# Fitting an antibody Fv to a DUF427 protein

The site on this DUF427 domain-containing protein from Streptomycetaceae posed a problem of mixed chemistry. A threonine-rich strand with accessible backbone ran into a hydrophobic proline–phenylalanine turn, with aromatic rings and charges of both signs close by. An antibody had to cover the nonpolar surface without stranding the polar groups.

Target sequence: MTPHSPGTSTGTGTGTGAHRVEVVPGTQHVTVTIDGRVVAESRRPLLLFETGLPVRYYLPPQDVDLSLFEPTDTHTTCPFKGEAAYWTYRGTEGGGGPRPDVVWAYPDPLDTVAEIKDHLSFYDTVADISVKDTD

Starting Fv: VH: QVQLVQSGAEVKKPGASVKVSCRASGYTITDYGVHWVRQAPGQGLEWMGWSLPDLGKTNYTQKFQGRVTLTTDTSINTAYMELSRLRPDDTAVYYCARVRYTIHGIVLDEPWGQGTLVTVSS VL: QSVLTQPPSASGSPGQSVTISCTGTSNDIGRFGLVSWYQHHPGKAPKLMIYEVSNRPSGVPDRFSGSKSGNTASLTVSGLQAEDEADYYCNSQTDGMKYVFGGGTKLTVL

Structure prediction before any mutation:
Amino acid sequence: MTPHSPGTSTGTGTGTGAHRVEVVPGTQHVTVTIDGRVVAESRRPLLLFETGLPVRYYLPPQDVDLSLFEPTDTHTTCPFKGEAAYWTYRGTEGGGGPRPDVVWAYPDPLDTVAEIKDHLSFYDTVADISVKDTD
Amino acid sequence: QVQLVQSGAEVKKPGASVKVSCRASGYTITDYGVHWVRQAPGQGLEWMGWSLPDLGKTNYTQKFQGRVTLTTDTSINTAYMELSRLRPDDTAVYYCARVRYTIHGIVLDEPWGQGTLVTVSS
Amino acid sequence: QSVLTQPPSASGSPGQSVTISCTGTSNDIGRFGLVSWYQHHPGKAPKLMIYEVSNRPSGVPDRFSGSKSGNTASLTVSGLQAEDEADYYCNSQTDGMKYVFGGGTKLTVL
């Protein structure tokens, strides 16, 4: 039995809580909009559940308009997922300016989350992420 | 209330070791981890290392590799930092702080312990 | 490289904006997006003000903002208030999931 929800131990004495990360294929319809422009649309997101964190949607690169983004030299290293690489949204003429490092992906994720390899996820403080259940 | 409570001040001679304790209350220490940071008199903050008991991993800045040992006793909800081969320039206030897990890694967050003054003098 | 470079002091009048710089290298600030800022009042524990370059933890006023460009990160404090007088430290992840602090900046509110 594999836990799928983020959780914090609340037990007394010797709690059994641990930081967990789980990837589940989803069927949700996910649409990502930045500054009024749809940049991604997918019906095959991966849902990543991580203890104490909101669910994150990881979209196949085929469902993201990568021409709107520039890769950057920014990285982060997570002890549970591995090293992430980042992209900046270029912005458009007449729109807002660039949105730095708003998108990340794991090109070589740790084995426990191997499924998210090259899938893209977005900061919801910058992007508007609309999620609808299908049918 | 979530807090970290550290052991009391210590005075040591050069060449000795010190072991600072950091007890968590209001949460289970193995659900997160602990950063260790020190501040020498008149100086800024210096990161020493972290422990992640859930993964059984520790890490140190290269400066302290071979001299610092980070451990956790889950039965008493307590993390420890032991620094060996003490030198006078190890005189500092030593802090523990809780690890914050983010979607991209770990961050040094709250709570912090109250600090433990370790004085090394001959 | 074991210390990020910050100006030793900064100052501003109430209501003004102050920006504190934090300069590293391509092995820390220039490579990693795990950049944080800490406020340290004497006699108290440091408080996390910004993490992941620009994110504010719950309870931190929106007059605190962070950014980075190249090897330099910046903390901007707008609408300066007396309680903002403190030491400010930047911090960055480095290779191997290690971390480094800046030397600290004493912010004075005039």

All structures here were computer models, and the binding outcomes were predicted from them, not measured. Antibody residues are numbered sequentially along each chain. Each design was built on, and compared with, the best one so far, called the reference.

## The CDR3 loops

The first design carried heavy-chain I103E. The isoleucine, in CDR-H3, had lain against target Leu53, Arg56 and Trp104, with its backbone hydrogen-bonded to target Lys81 and Tyr106. The substitution was expected to strengthen the complex, and it entered the reference. Glutamate still reached Leu53 and Arg56 and now formed a salt bridge with the arginine, probably a better partner for that charge than a hydrocarbon had been.

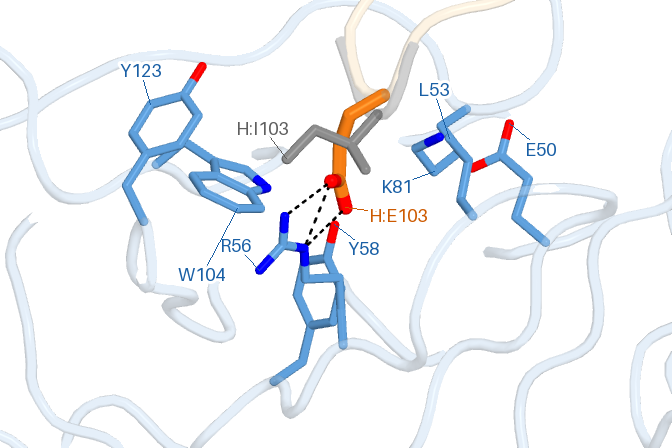
Heavy-chain I103E near target Glu50, Leu53, Arg56 and Trp104, with the old side chain gray, the new one orange and target residues blue. These views use one predicted model apiece and draw its polar contacts as dashes; the text follows the consensus of the predictions, so the two can differ.

Light-chain D95R replaced a CDR-L3 aspartate that had no lasting contact with the target. With this change, predicted recognition improved, and the arginine was carried forward. It made no lasting contact either, and heavy-chain His104 lost a hydrogen bond to target Tyr86, so the contacts did not explain the gain. Longer-range attraction to this acidic target was one possibility.

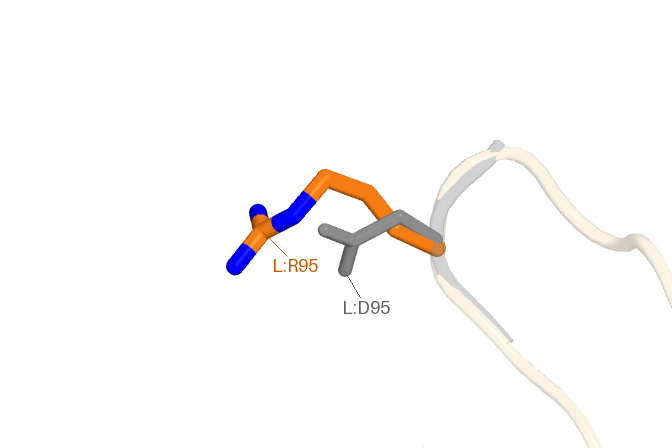
Light-chain D95R, with no target residue near enough to be drawn.

Heavy-chain I106A shortened a CDR-H3 side chain that rested on target Pro79. The predicted consequence was weaker binding, so isoleucine stayed. Alanine still touched the proline, but a lone methyl group presumably covered less of the ring.

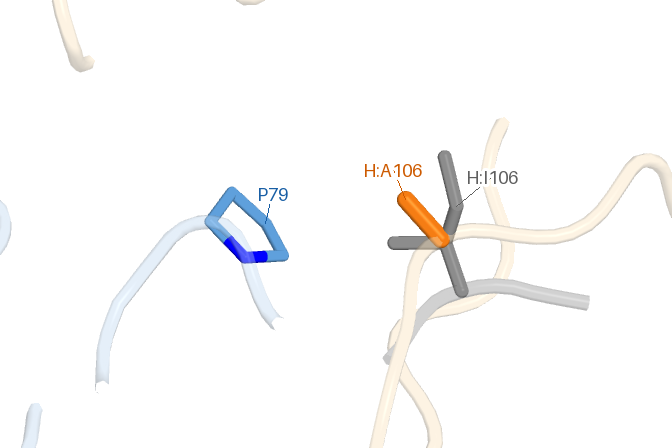
Heavy-chain I106A beside target Pro79.

## Along the threonine-rich strand

Light-chain G33P altered a CDR-L1 glycine whose backbone was hydrogen-bonded to that of target His75. This was expected to weaken the complex and was not kept. Proline leaned on target Thr74 and Thr76, but the hydrogen bond was gone. Its ring removes the amide hydrogen and restricts the backbone, which may have spoiled the loop's fit to the strand.

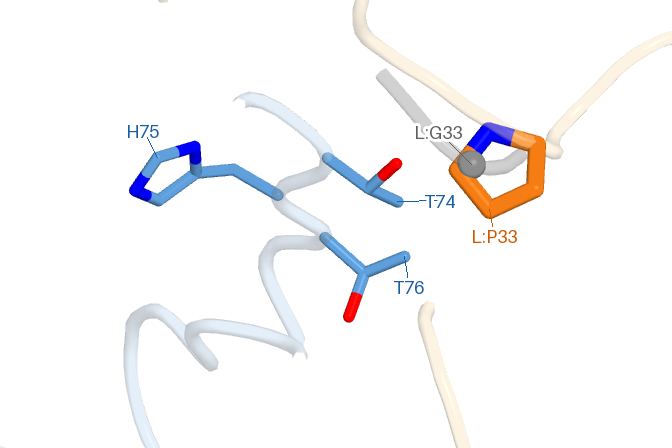
Light-chain G33P with target Thr74, His75 and Thr76.

Next door, light-chain L34W replaced a leucine that sat against target Thr76. Modelled recognition deteriorated sharply, and the reference stood. Tryptophan spread across target Thr74, Thr76, Tyr86 and Asp101 and hydrogen-bonded to Tyr86, while light-chain Gln93 lost its packing against target Thr77. Despite the added contacts, the indole was probably too bulky to fit without disturbing its neighbors.

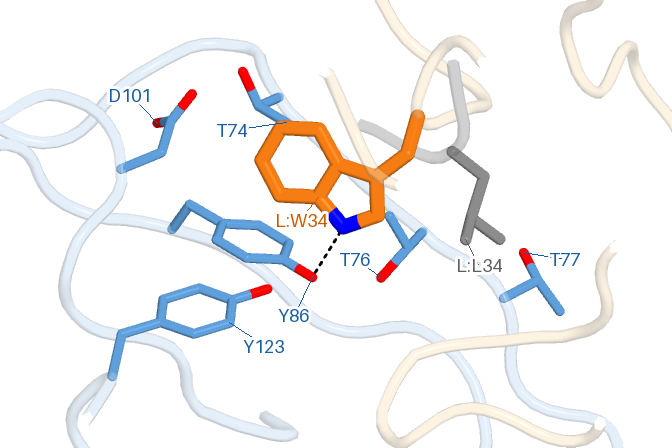
Light-chain L34W among target Thr74, Thr76, Tyr86 and Asp101.

Another design combined heavy-chain D54S + heavy-chain Y101V + light-chain Q93D. Asp54 had touched target Ala18 and bonded to the backbone of target His19, Tyr101 had covered target His19 and Phe80, and Gln93 had packed against target Thr77 and bonded to its backbone. The predicted result was much weaker binding, and all three were discarded. Ser54 made no lasting contact, Val101 kept both partners with a smaller side chain, and Asp93 only grazed target Thr76. Lost reach was a plausible cause, though no single substitution could be blamed.

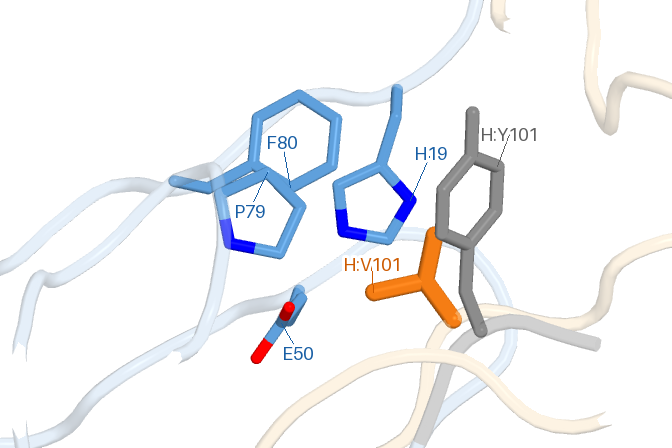
Heavy-chain Y101V with target His19, Glu50, Pro79 and Phe80.

Light-chain L34S put a small polar residue in place of the leucine on target Thr76. It was expected to leave the complex about as stable as before, and the reference was unchanged. Serine only brushed the threonine, suggesting that leucine's packing contributed little and that this position tolerated lost bulk far better than added bulk.

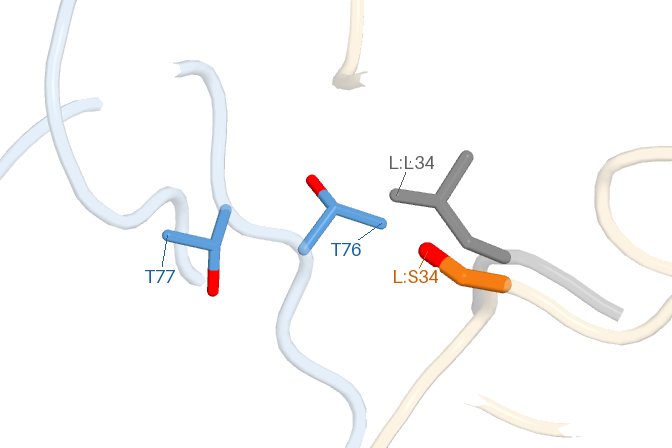
Light-chain L34S near target Thr76 and Thr77.

Light-chain G33A added a methyl group to the glycine that paired with target His75. Predicted recognition worsened, so glycine remained. The backbone hydrogen bond survived, and the contacts offered no explanation. Taken with the proline result, this suggested a need for glycine's small size or conformational freedom.

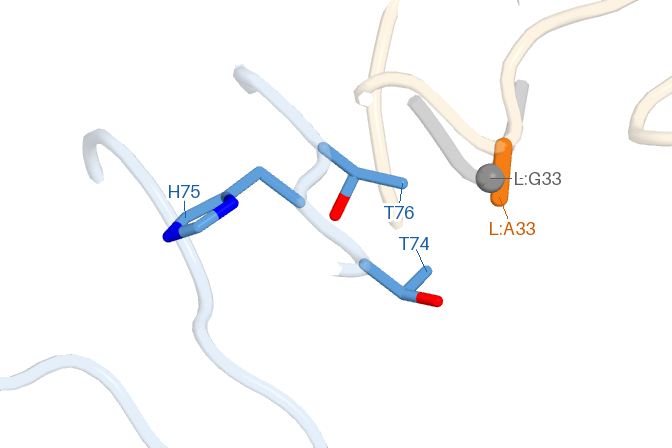
Light-chain G33A alongside target Thr74, His75 and Thr76.

## Polar partners for target Arg56 and Thr77

Heavy-chain E103Q neutralized the glutamate that lay against target Leu53 and formed the salt bridge with Arg56. The computed effect was weaker binding, and glutamate was retained. Glutamine preserved the packing and added a hydrogen bond to the backbone of target Pro54, but the salt bridge was lost. Because the two side chains are so similar in shape, the comparison pointed to charge as the useful feature.

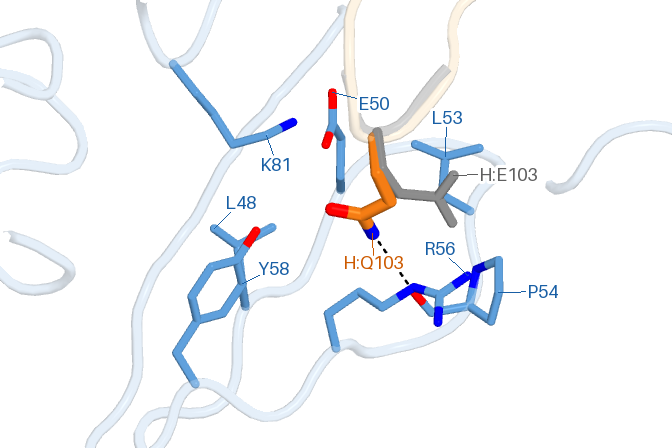
Heavy-chain E103Q with target Glu50, Leu53, Pro54 and Arg56.

Light-chain Q93E made the opposite exchange, at the glutamine that touched target Thr77 and bonded to its backbone. The complex was predicted to be essentially unaffected, and the substitution was not adopted. Glutamate kept the backbone bond and gained another to the threonine side chain. Negative charge was apparently acceptable here, at least on a side chain long enough to reach.

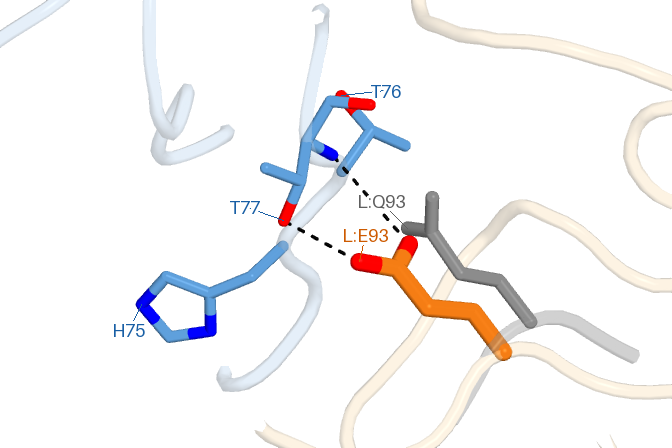
Light-chain Q93E beside target His75, Thr76 and Thr77.

## The rim of the interface

Heavy-chain T28A + light-chain S54R + light-chain N55L changed three peripheral residues. Thr28, in CDR-H1, had grazed target Thr16; in CDR-L2, Ser54 had made no lasting contact and Asn55 had just reached target Tyr123. Modelled recognition improved, and this design became the reference. Leu55 now packed against Tyr123, Arg54 made glancing contact with target Pro100 and Asp101, and Ala28 had no steady partner. A hydrophobic contact with the ring and a positive charge near the aspartate could each have helped, but neither was tested alone.

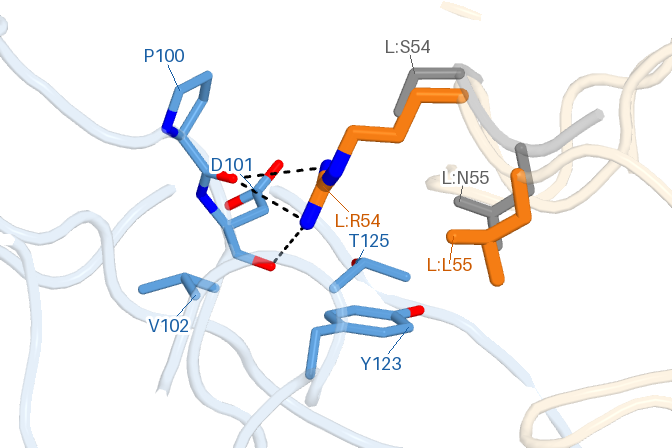
Light-chain S54R + N55L near target Pro100, Asp101 and Tyr123.

## CDR-L1 and the tip of CDR-H3

Light-chain F32P replaced a phenylalanine that only skimmed target Thr74 and His75 in the new reference. The predicted consequence was roughly preserved binding, and the reference stood. Proline made similarly light contacts, so the aromatic ring seemed dispensable. Light-chain Gly33 lost its hydrogen bond to target His75, another hint that this bond alone did not account for the glycine's value.

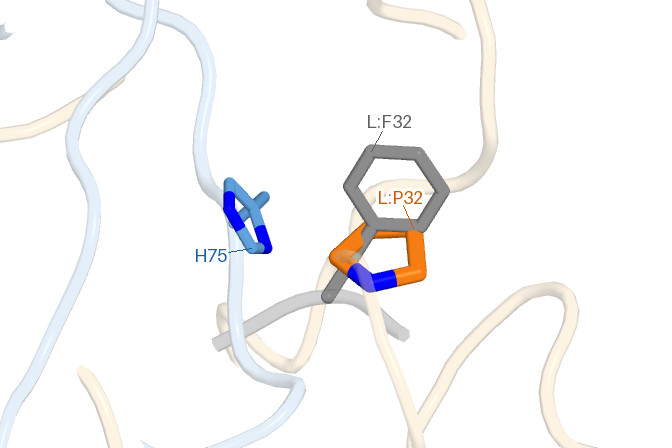
Light-chain F32P next to target His75.

Heavy-chain E103Y exchanged the glutamate, which now touched target Trp104, bridged to Arg56 and sat near the like charge of Glu50, for an aromatic residue. This was expected to weaken the complex and was set aside. Tyrosine packed against target Leu53, Pro54 and Arg56 and hydrogen-bonded to the arginine, while heavy-chain His104 lost its bonds to target Tyr86 and Trp104. As with isoleucine and glutamine, a neutral side chain apparently could not match the ion pair.

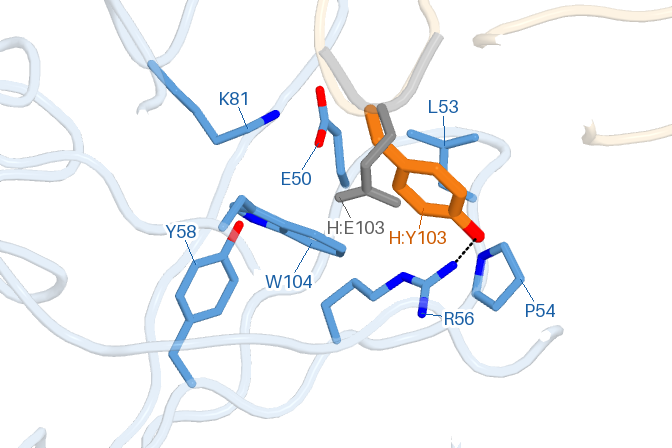
Heavy-chain E103Y among target Glu50, Leu53, Pro54, Arg56 and Trp104.

Light-chain L34T placed a short, branched residue where leucine met target Thr76. Predicted recognition continued much as before, and leucine was kept. Threonine maintained the contact, consistent with a position that accepted small or medium side chains of either polarity.

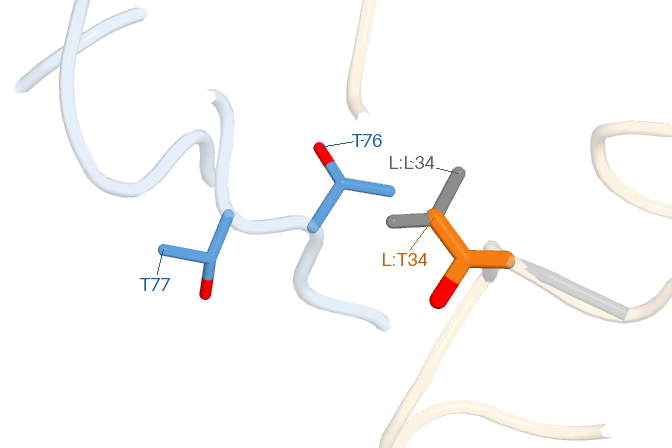
Light-chain L34T with target Thr76 and Thr77.

## The whole interface

The best design carried heavy-chain T28A + I103E and light-chain S54R + N55L + D95R. It was predicted to bind far better than the starting Fv, with a confidently modelled interface.

Final Fv: VH: QVQLVQSGAEVKKPGASVKVSCRASGYAITDYGVHWVRQAPGQGLEWMGWSLPDLGKTNYTQKFQGRVTLTTDTSINTAYMELSRLRPDDTAVYYCARVRYTEHGIVLDEPWGQGTLVTVSS VL: QSVLTQPPSASGSPGQSVTISCTGTSNDIGRFGLVSWYQHHPGKAPKLMIYEVRLRPSGVPDRFSGSKSGNTASLTVSGLQAEDEADYYCNSQTRGMKYVFGGGTKLTVL

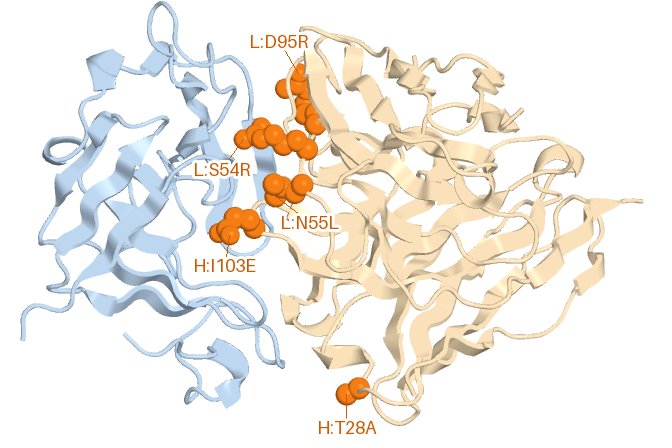
The final complex, with the target pale blue, the Fv pale orange and side chains that differ from the start shown as orange spheres.

The predictions favored an acidic side chain at heavy-chain position 103, paired with target Arg56 despite nearby Glu50. Beside it, heavy-chain His104, never varied, hydrogen-bonded to target Tyr86, Trp104 and Tyr123. The target's Pro79–Phe80 turn appeared to want substantial hydrophobic cover, supplied by heavy-chain Leu52, Leu55, Tyr101 and Ile106 and light-chain Met97, though only Ile106 was tested alone.

Along the target's His75–Thr77 strand, the models favored light-chain Gly33, a small or medium residue at 34, and glutamine or glutamate at 93, while light-chain Arg31 bridged to target Glu83. At the rim, they favored light-chain Arg95 and, as a group, light-chain Arg54 and Leu55 with heavy-chain Ala28. They argued against neutralizing heavy-chain Glu103, trimming heavy-chain Ile106, replacing light-chain Gly33, putting tryptophan at light-chain 34, or shortening heavy-chain Asp54 and Tyr101 and light-chain Gln93 together.